Q: The target is the bacterial RNA-binding protein KhpA: MKEFVEYVARALVDNPDRVQVMETERSGALVLELSVDPSDFGKVIGKQGRVCSAIRALLSCAAGKLGRRVVLNILEPPDGRRAAGEDVAPHEEPAPQA

The starting antibody Fv, numbered sequentially along its heavy (HC) and light (LC) chains, is: VH: QVQLVQSGAEVKKPGASVKVSCKGSGYTSTQDNTHWVRQAPGQRLEWIGEIEMQFGGTRYNQKFKGRVTLTVDISASTAYMELSSLRSEDTAVYYCARDTGYEIWMMIWGQGTLVTVSS VL: DVVMTQSPLSLPVTPGEPASISCRSSQSLLNSEGEELLNWYLQKPGQSPQLLIYGASNRFSGVPDRFSGSGSGTDFTLKISRVEAEDVGVYYCMQTDDSTLTFGQGTKVEIK

Folding the sequences together gives this model.
């Protein structure tokens, strides 16, 4: 899964050597954290989030077949450079507890 | 506050199908899963499967694969479970349960839906 | 499938006394990150299940500190340090290690 996300991200960006994917397990889920050069963030998110949604859809299907849950987090650039109108939440916090 | 509200009780004949809905209120995470769990009278809880709410990826207990279909309507924050070819042993309370985030499984539960299968 | 075995199946208690519930799995629930993939739920009479403990030992928000979970590998325990009347119901362990999630038989806790 890590290698799949690396391959796709490197194909989409201008700075493929800046692509990093970290893989951990949390509560039985496989968590993939993708970071890219700040200038490439919009390319992995895509217009209206369509690129990151496509990657997540493929991971969702692969996870179901393998019997594992996979979560993709795309790390925001440190300067808060989110593209207006193309934004999809790259990381979500656990839901508030009742 | 997040809540799950399920559709009402159903009475079915053997061979029929049933479709139970589970509507969330409060919020929807892009990577939440909804589980379906049943409990026959006097029996333990039994996991049926789960569906990822945003993209519809599913995992099924193989016991039910081929008879159960999980679907989602993300715009309504609603998950559905359809169970076909009903038998009397399918009589149970059917629960939905939702993760919140990816770390805490089955954190929030619906009120349950009684499905009775009788000839 | 991973078989989850609880004992006892029935546990009559006197309010104010401790209670202990055992859960045993047919395989280790320890993952490579050192987490135990075991949750505890309580189903009070006439209610849906509610989460008490996740990861074998982590109390869910709002759960009183009289509830504690412990154990590792295949053997797990839920303890109630002093049982209150509101604690009656059926307690279930559940594993999240396998591709099919499975529950124990349940332990019915009731007041003598």
């Amino acid at each position: 899964m890590k290698e799949f996300v690396e391959y796709v991200a490197r194909a989409l960006v201008d700075n493929p050597d800046r692509v990093q994917v970290m893989e951990t397990e949390r509560s039985g889920a496989l968590v993939l954290e993708l970071s890219v050069d700040p200038s490439d963030f919009g390319k992995v998110i895509g217009k209206q989030g369509r690129v990151c949604s496509a990657i997540r859809a493929l991971l969702s299907c692969a996870a179901g077949k393998l019997g594992r849950r996979v979560v993709l987090n795309i790390l925001e650039p440190p300067d808060g450079r989110r593209a207006a109108g193309e934004d999809v939440a790259p990381h979500e916090e656990p839901a508030p507890q009742a | 506050q997040v809540q799950l509200v399920q559709s009402g009780a159903e009475v079915k004949k053997p061979g029929a199908s049933v479709k139970v809905s589970c509507k969330g209120s409060g919020y929807t995470s892009t990577q939440d899963n909804t589980h379906w769990v049943r409990q026959a009278p006097g029996q333990r809880l039994e996991w049926i499967g789960e569906i990822e709410m945003q993209f519809g990826g599913t995992r099924y207990n193989q016991k039910f694969k081929g008879r159960v279909t999980l679907t989602v309507d993300i715009s309504a924050s609603t998950a559905y479970m359809e169970l076909s070819s009903l038998r009397s042993e399918d009589t149970a309370v059917y629960y939905c349960a939702r993760d919140t985030g990816y770390e805490i499984w089955m954190m929030i539960w619906g009120q349950g839906t009684l499905v009775t299968v009788s000839s | 499938d991973v078989v989850m075995t609880q004992s006892p199946l029935s546990l009559p208690v006197t309010p104010g006394e401790p209670a202990s519930i055992s859960c045993r799995s047919s395989q280790s629930l320890l993952n490579s990150e050192g987490e135990e993939l075991l949750n505890w739920y309580l189903q009070k009479p006439g209610q849906s299940p509610q989460l008490l403990i996740y990861g074998a030992s982590n109390r869910f928000s709002g759960v009183p500190d009289r509830f504690s979970g412990s154990g590792s590998g295949t053997d797990f325990t839920l303890k109630i340090s002093r049982v209150e009347a509101e604690d009656v119901g059926v307690y279930y362990c559940m594993q999240t290690d396998d591709s099919t999630l499975t529950f124990g038989q349940g332990t019915k806790v009731e007041i003598k």

A: All structures and binding effects discussed here are computed rather than measured.

Q: What do HC Y27N and LC T96D do?

A: They lower predicted affinity relative to the start. HC Y27 in CDR-H1 has no lasting target contact, and LC T96 in CDR-L3 only grazes target S27. The variant cannot be placed reliably, and the old contacts offer little explanation.

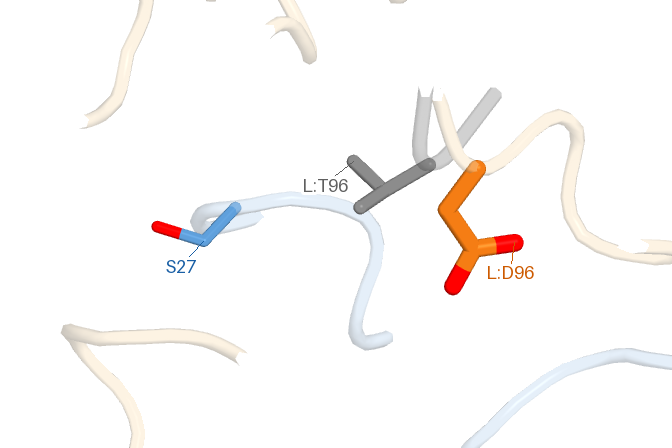
LC T96D is overlaid on the earlier pose near target S27, with the old side chain gray, the new one orange and the target blue. In every panel, a dashed line is a polar contact in that particular model; a bond that most other predictions lack is treated as absent in the text.

Q: And HC H35F with LC F60V?

A: Predicted affinity is lower. HC H35 in CDR-H1 hydrogen-bonds to target R69, which a phenylalanine side chain cannot do, while LC F60 in CDR-L2 has no regular partner. Losing that bond is a plausible cause, but the new pose is uncertain and neither substitution is isolated.

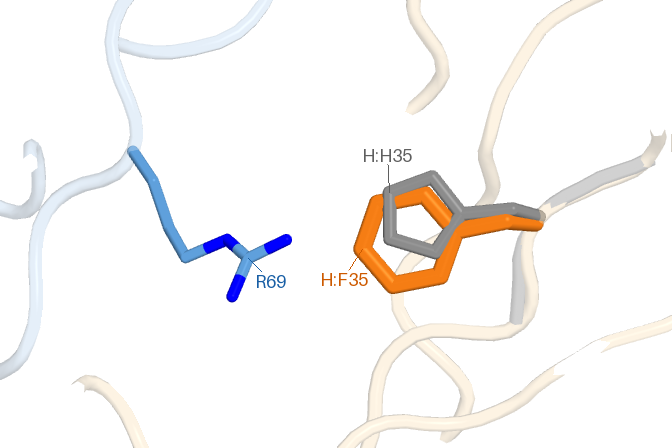
HC H35F is superimposed on the earlier pose beside target R69.

Q: How about HC Y102L, HC W105Q and LC N31D?

A: Together they give lower predicted affinity. In CDR-H3, HC Y102 lies against target R26, V31 and V71, while HC W105 covers target G28 and R69 and hydrogen-bonds to the S27 backbone. LC N31 in CDR-L1 bonds to target E25. No dependable pose emerges, but removing both rings may cost packing, and aspartate may repel E25.

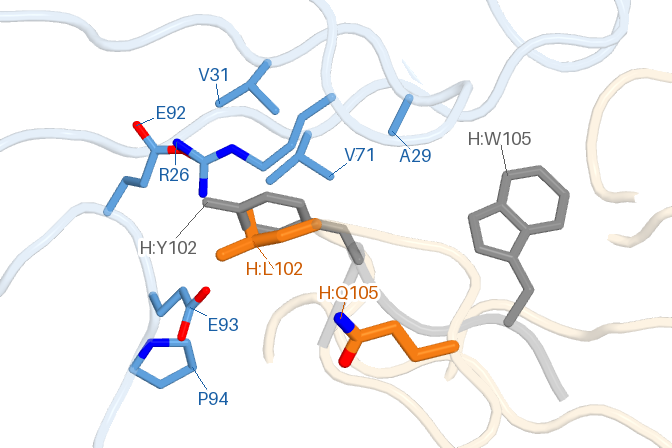
HC Y102L and W105Q appear with target residues including R26, V31 and V71.

Q: What comes of HC T30K, HC E103Y and LC F60H?

A: Predicted affinity falls. Of the original residues, only HC E103 in CDR-H3 engages steadily, through a salt bridge to target R26 and a backbone hydrogen bond to target S27. The new contacts are unresolved, but tyrosine's lack of charge may contribute.

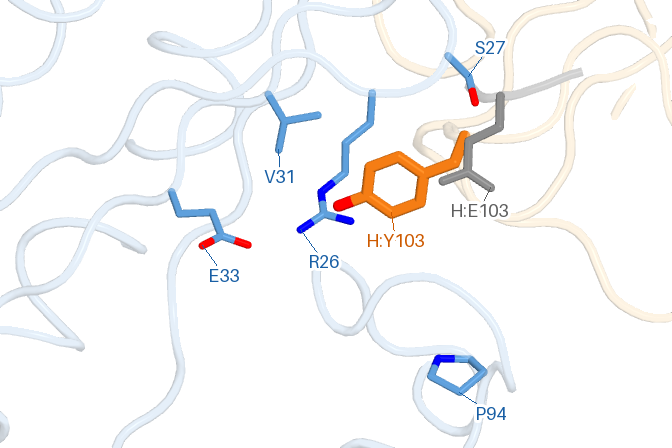
HC E103Y is shown near target R26, S27 and V31.

Q: What about HC M107F with LC S32R?

A: The pair has lower predicted affinity. HC M107 in CDR-H3 only brushes target P96 and Q97, as LC S32 in CDR-L1 does target E25. With no trustworthy new pose, these faint contacts leave the result unexplained.

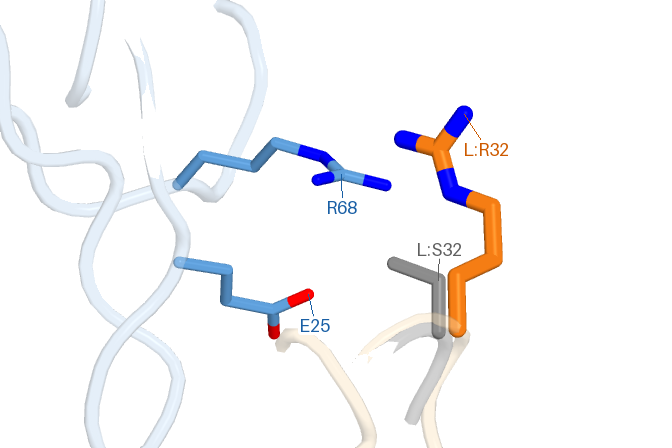
LC S32R is laid over the earlier pose near target E25 and R68.

Q: And HC R59T alone?

A: Predicted affinity is lower. This CDR-H2 arginine rests against target G64 and G67 and hydrogen-bonds to the G67 backbone. Threonine is probably too short to do the same, though its placement is uncertain.

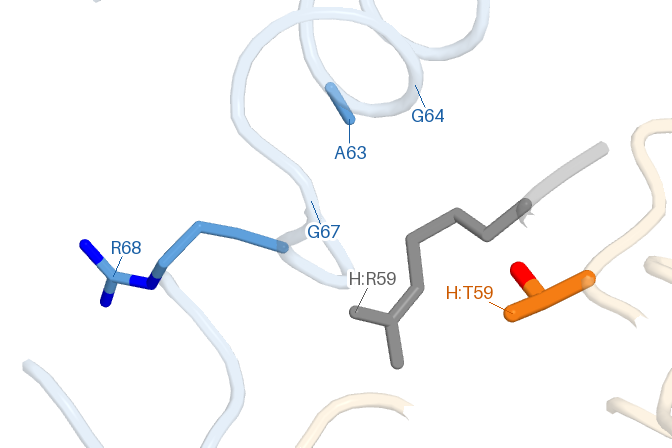
HC R59T is drawn with target A63, G64, G67 and R68.

Q: How do HC S29G, HC M107L and LC L37K fare?

A: They reduce predicted affinity. HC S29 in CDR-H1 and HC M107 have little or no target contact, whereas LC L37 in CDR-L1 sits against target S27 and G28. Lysine may suit that uncharged patch poorly, but with combined substitutions and no reliable pose, the cause stays open.

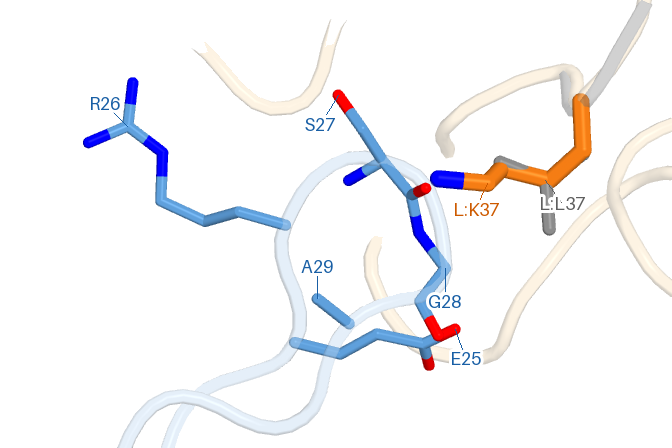
LC L37K is overlaid on the earlier pose beside target E25 through A29.

Q: What does HC I104S do?

A: It lowers predicted affinity. This CDR-H3 isoleucine has no persistent target partner and the variant's pose is unclear, so contacts do not explain the loss.

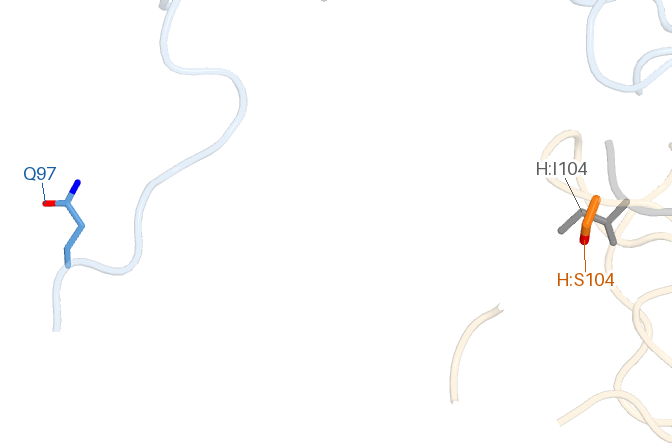
HC I104S appears with target Q97.

Q: And LC L37Y?

A: Predicted affinity drops. Leucine fits against target S27 and G28, and a larger ring might crowd that loop, although no dependable pose confirms it.

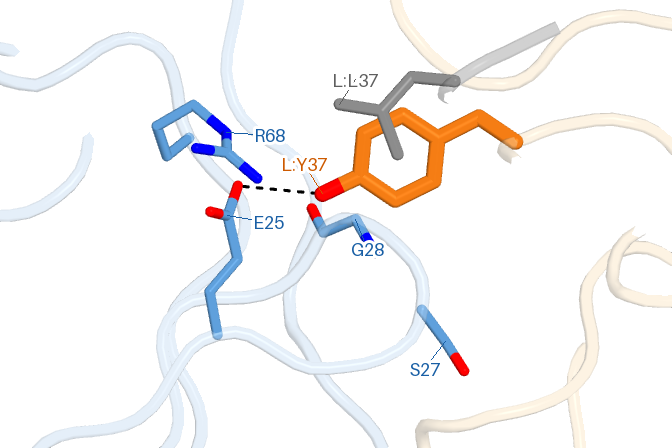
LC L37Y is shown with target E25, S27, G28 and R68.

Q: What happens with HC W105P and LC N31F?

A: Predicted affinity is lower. The original side chains hydrogen-bond to the target's S27 backbone and E25, respectively, and neither replacement can. Proline might also distort CDR-H3, but the new arrangement is unresolved.

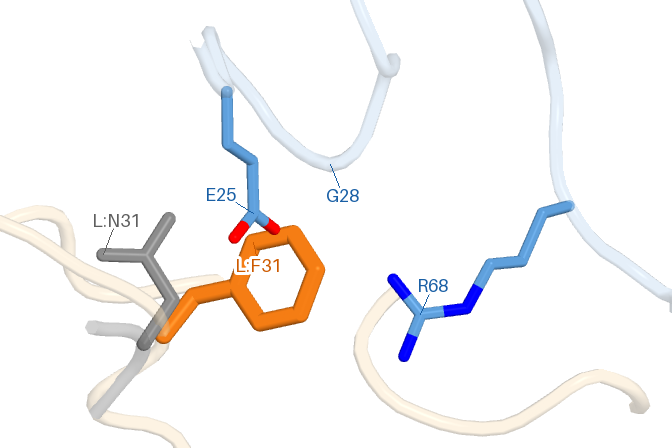
LC N31F is superimposed on the earlier pose near target E25, G28 and R68.

Q: How about LC S99L?

A: Leucine gives lower predicted affinity, so the start remains the running best. The CDR-L3 serine nestles against target G67, perhaps leaving little room for more bulk. The variant has no reliable pose to check this against.

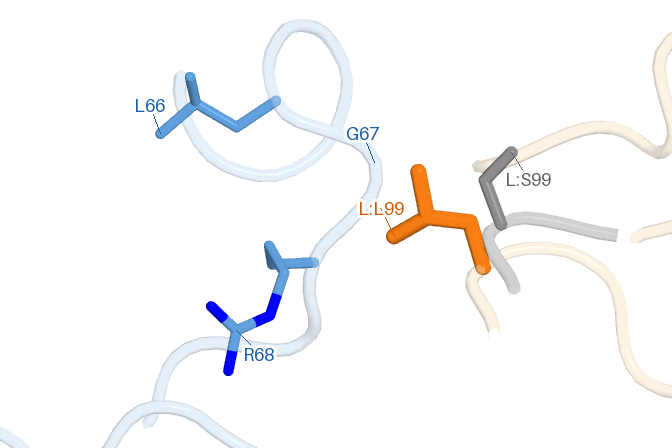
LC S99L is drawn beside target L66, G67 and R68.

Q: What about HC F55Y with LC E33S?

A: Predicted affinity is higher, making this the running best. In CDR-H2, HC Y55 lies against the same target helix residues as phenylalanine: S53, R56 and A57. In CDR-L1, LC E33 rested against target E25, whereas serine hydrogen-bonds to its backbone. LC S32 also gains hydrogen bonds to E25, while LC L37 loses touch with target G28. Replacing like-charge repulsion with hydrogen bonding could explain the gain, though neither substitution is tested alone.

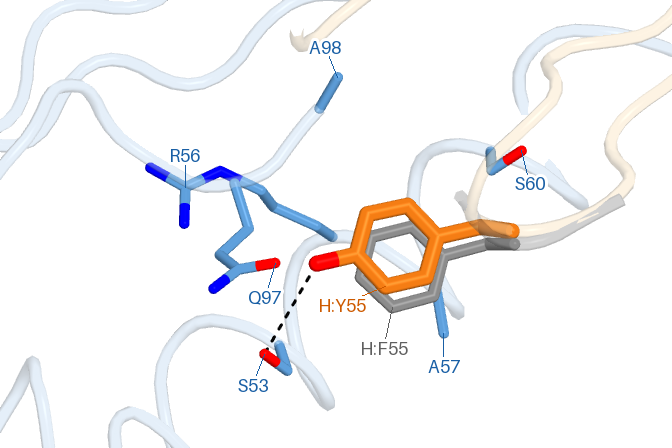
HC F55Y appears with target S53, R56, A57 and S60.

Q: And adding HC E52D?

A: Predicted affinity rises, and the substitution is carried forward. The CDR-H2 glutamate only skims target S60, but aspartate hydrogen-bonds to it. HC T58 also gains a backbone-to-backbone bond with target G64. The charge is unchanged, so the shorter side chain probably lets the loop fit the helix better.

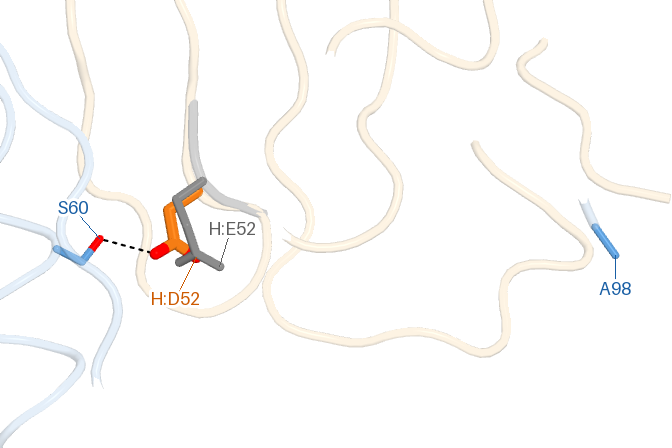
HC E52D is shown with target S60 and A98.

Q: What do HC N33Y, HC Y55F and HC T100S do?

A: They give higher predicted affinity, and all join the running best. HC Y33 in CDR-H1 meets target R69 as asparagine did, possibly offering the arginine a broader face. HC Y55 by now touches target R56, A57 and S60, and phenylalanine keeps these while adding S53. HC T100S in CDR-H3 gives up faint contact with target A95 and P96.

The pose also shifts. Target R69 gains packing from HC E50 and a backbone hydrogen bond from HC Y102, although the like-charged HC R59 comes close to it. HC E103 loses its bond to target S27. No single substitution can take the credit.

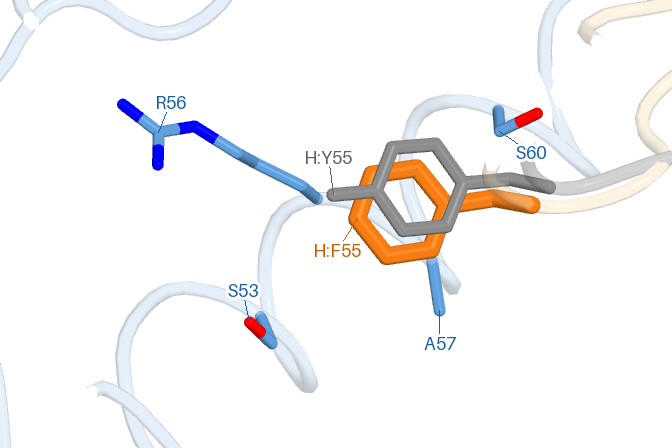
HC Y55F is drawn against target S53, R56, A57 and S60.

Q: How does HC I104Y fare?

A: Predicted affinity is much lower than for the running best. Tyrosine reaches target P96, where isoleucine had no steady contact, but the pose moves. HC T58 loses its bond to target G64, and HC Y102 loses its contact with target V31 and its bond to R69. The new contact seems to come at the expense of more valuable ones.

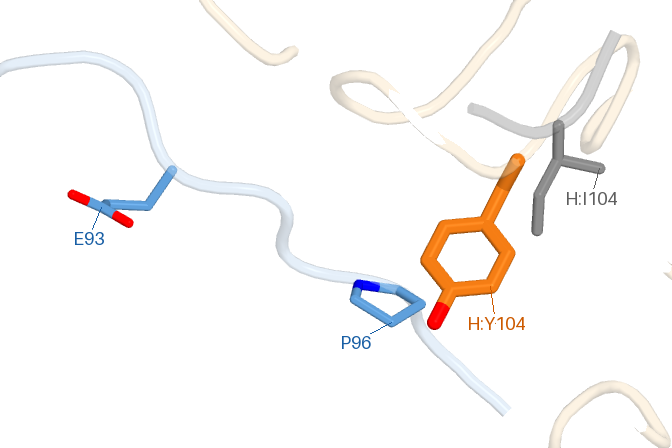
HC I104Y appears with target E93 and P96.

Q: And LC N31H?

A: Predicted affinity falls sharply. Asparagine lies against target E25, next to the hydrogen-bonding LC S32 and S33. A bulkier histidine may disturb that arrangement, though the variant cannot be positioned with confidence.

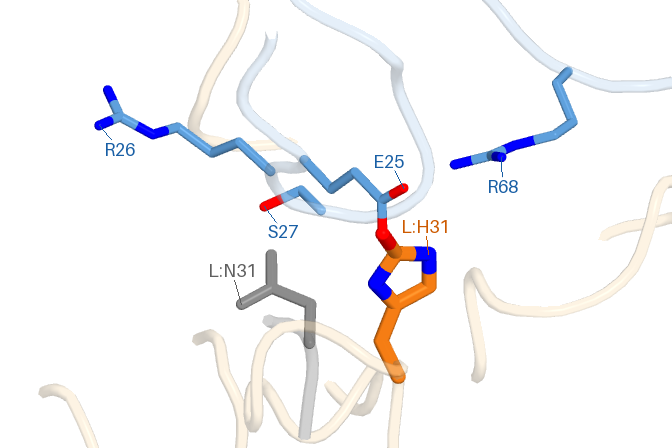
LC N31H is shown near target E25, R26, S27 and R68.

Q: What about HC F55S with HC Y102E?

A: The result is far lower predicted affinity. HC S55 hydrogen-bonds to target S60 but gives up the ring's packing along the helix. HC E102 forms a salt bridge with target R26 but loses tyrosine's contacts with V31, V71 and R69. The backbone bonds from HC G57 and T58 to target S60 and G64 also go, as does the contact of HC R59 with target A63. The new polar contacts apparently cannot replace the aromatic surfaces.

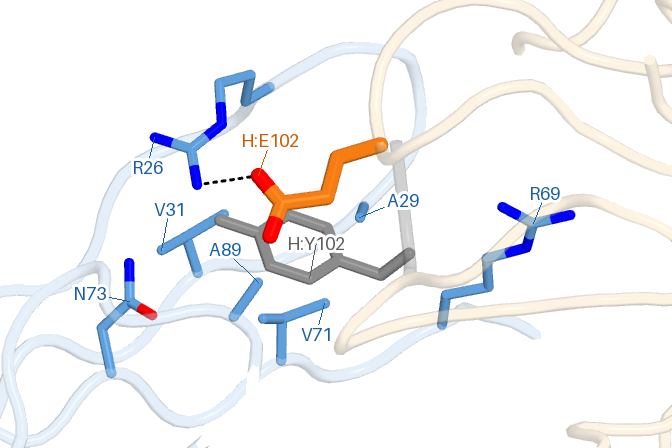
HC Y102E is drawn with target residues including R26, V31, R69 and V71.

Q: Which design is best overall?

A: It carries HC N33Y, HC E52D, HC T100S and LC E33S, with HC F55 back as it began. Its predicted affinity is far higher than the start's, and its modelled interface is moderately confident. The sequence is: VH: QVQLVQSGAEVKKPGASVKVSCKGSGYTSTQDYTHWVRQAPGQRLEWIGEIDMQFGGTRYNQKFKGRVTLTVDISASTAYMELSSLRSEDTAVYYCARDSGYEIWMMIWGQGTLVTVSS VL: DVVMTQSPLSLPVTPGEPASISCRSSQSLLNSSGEELLNWYLQKPGQSPQLLIYGASNRFSGVPDRFSGSGSGTDFTLKISRVEAEDVGVYYCMQTDDSTLTFGQGTKVEIK

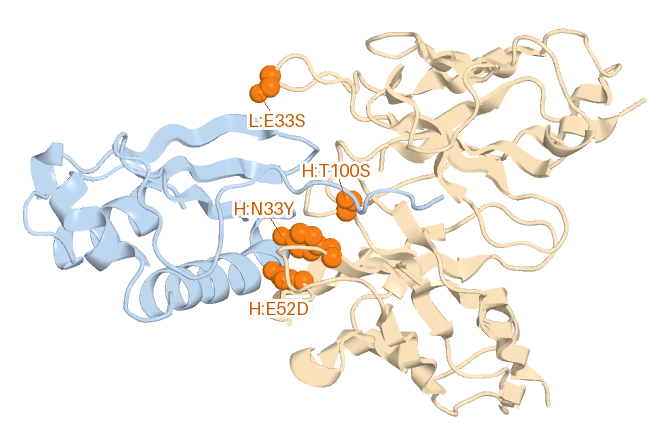
The whole complex shows the target in pale blue and the binder in pale orange, with side chains that differ from the start as orange spheres.

Q: What does this target want from a binder?

A: The predictions favor surrounding target R69 with acids at HC E50 and D99, a hydrogen-bonding HC H35, and rings at HC Y33 and W105. Along the target helix, they favor an aromatic residue at HC 55, a short acid at HC 52 for target S60, and the long HC R59 reaching target G67. Target R26 is served by the acidic HC E103 and by HC Y102, whose ring also covers target V31 and V71. Near target E25, small neutral polar residues at LC 31 to 33 do best. Several of these preferences rest on modelled contacts or combined substitutions.

The predictions disfavor stripping the contacting rings, shortening HC R59, or adding bulk at LC N31, L37 and S99. They also favor keeping HC I104, where both serine and tyrosine do worse even though isoleucine has no steady hold on the target.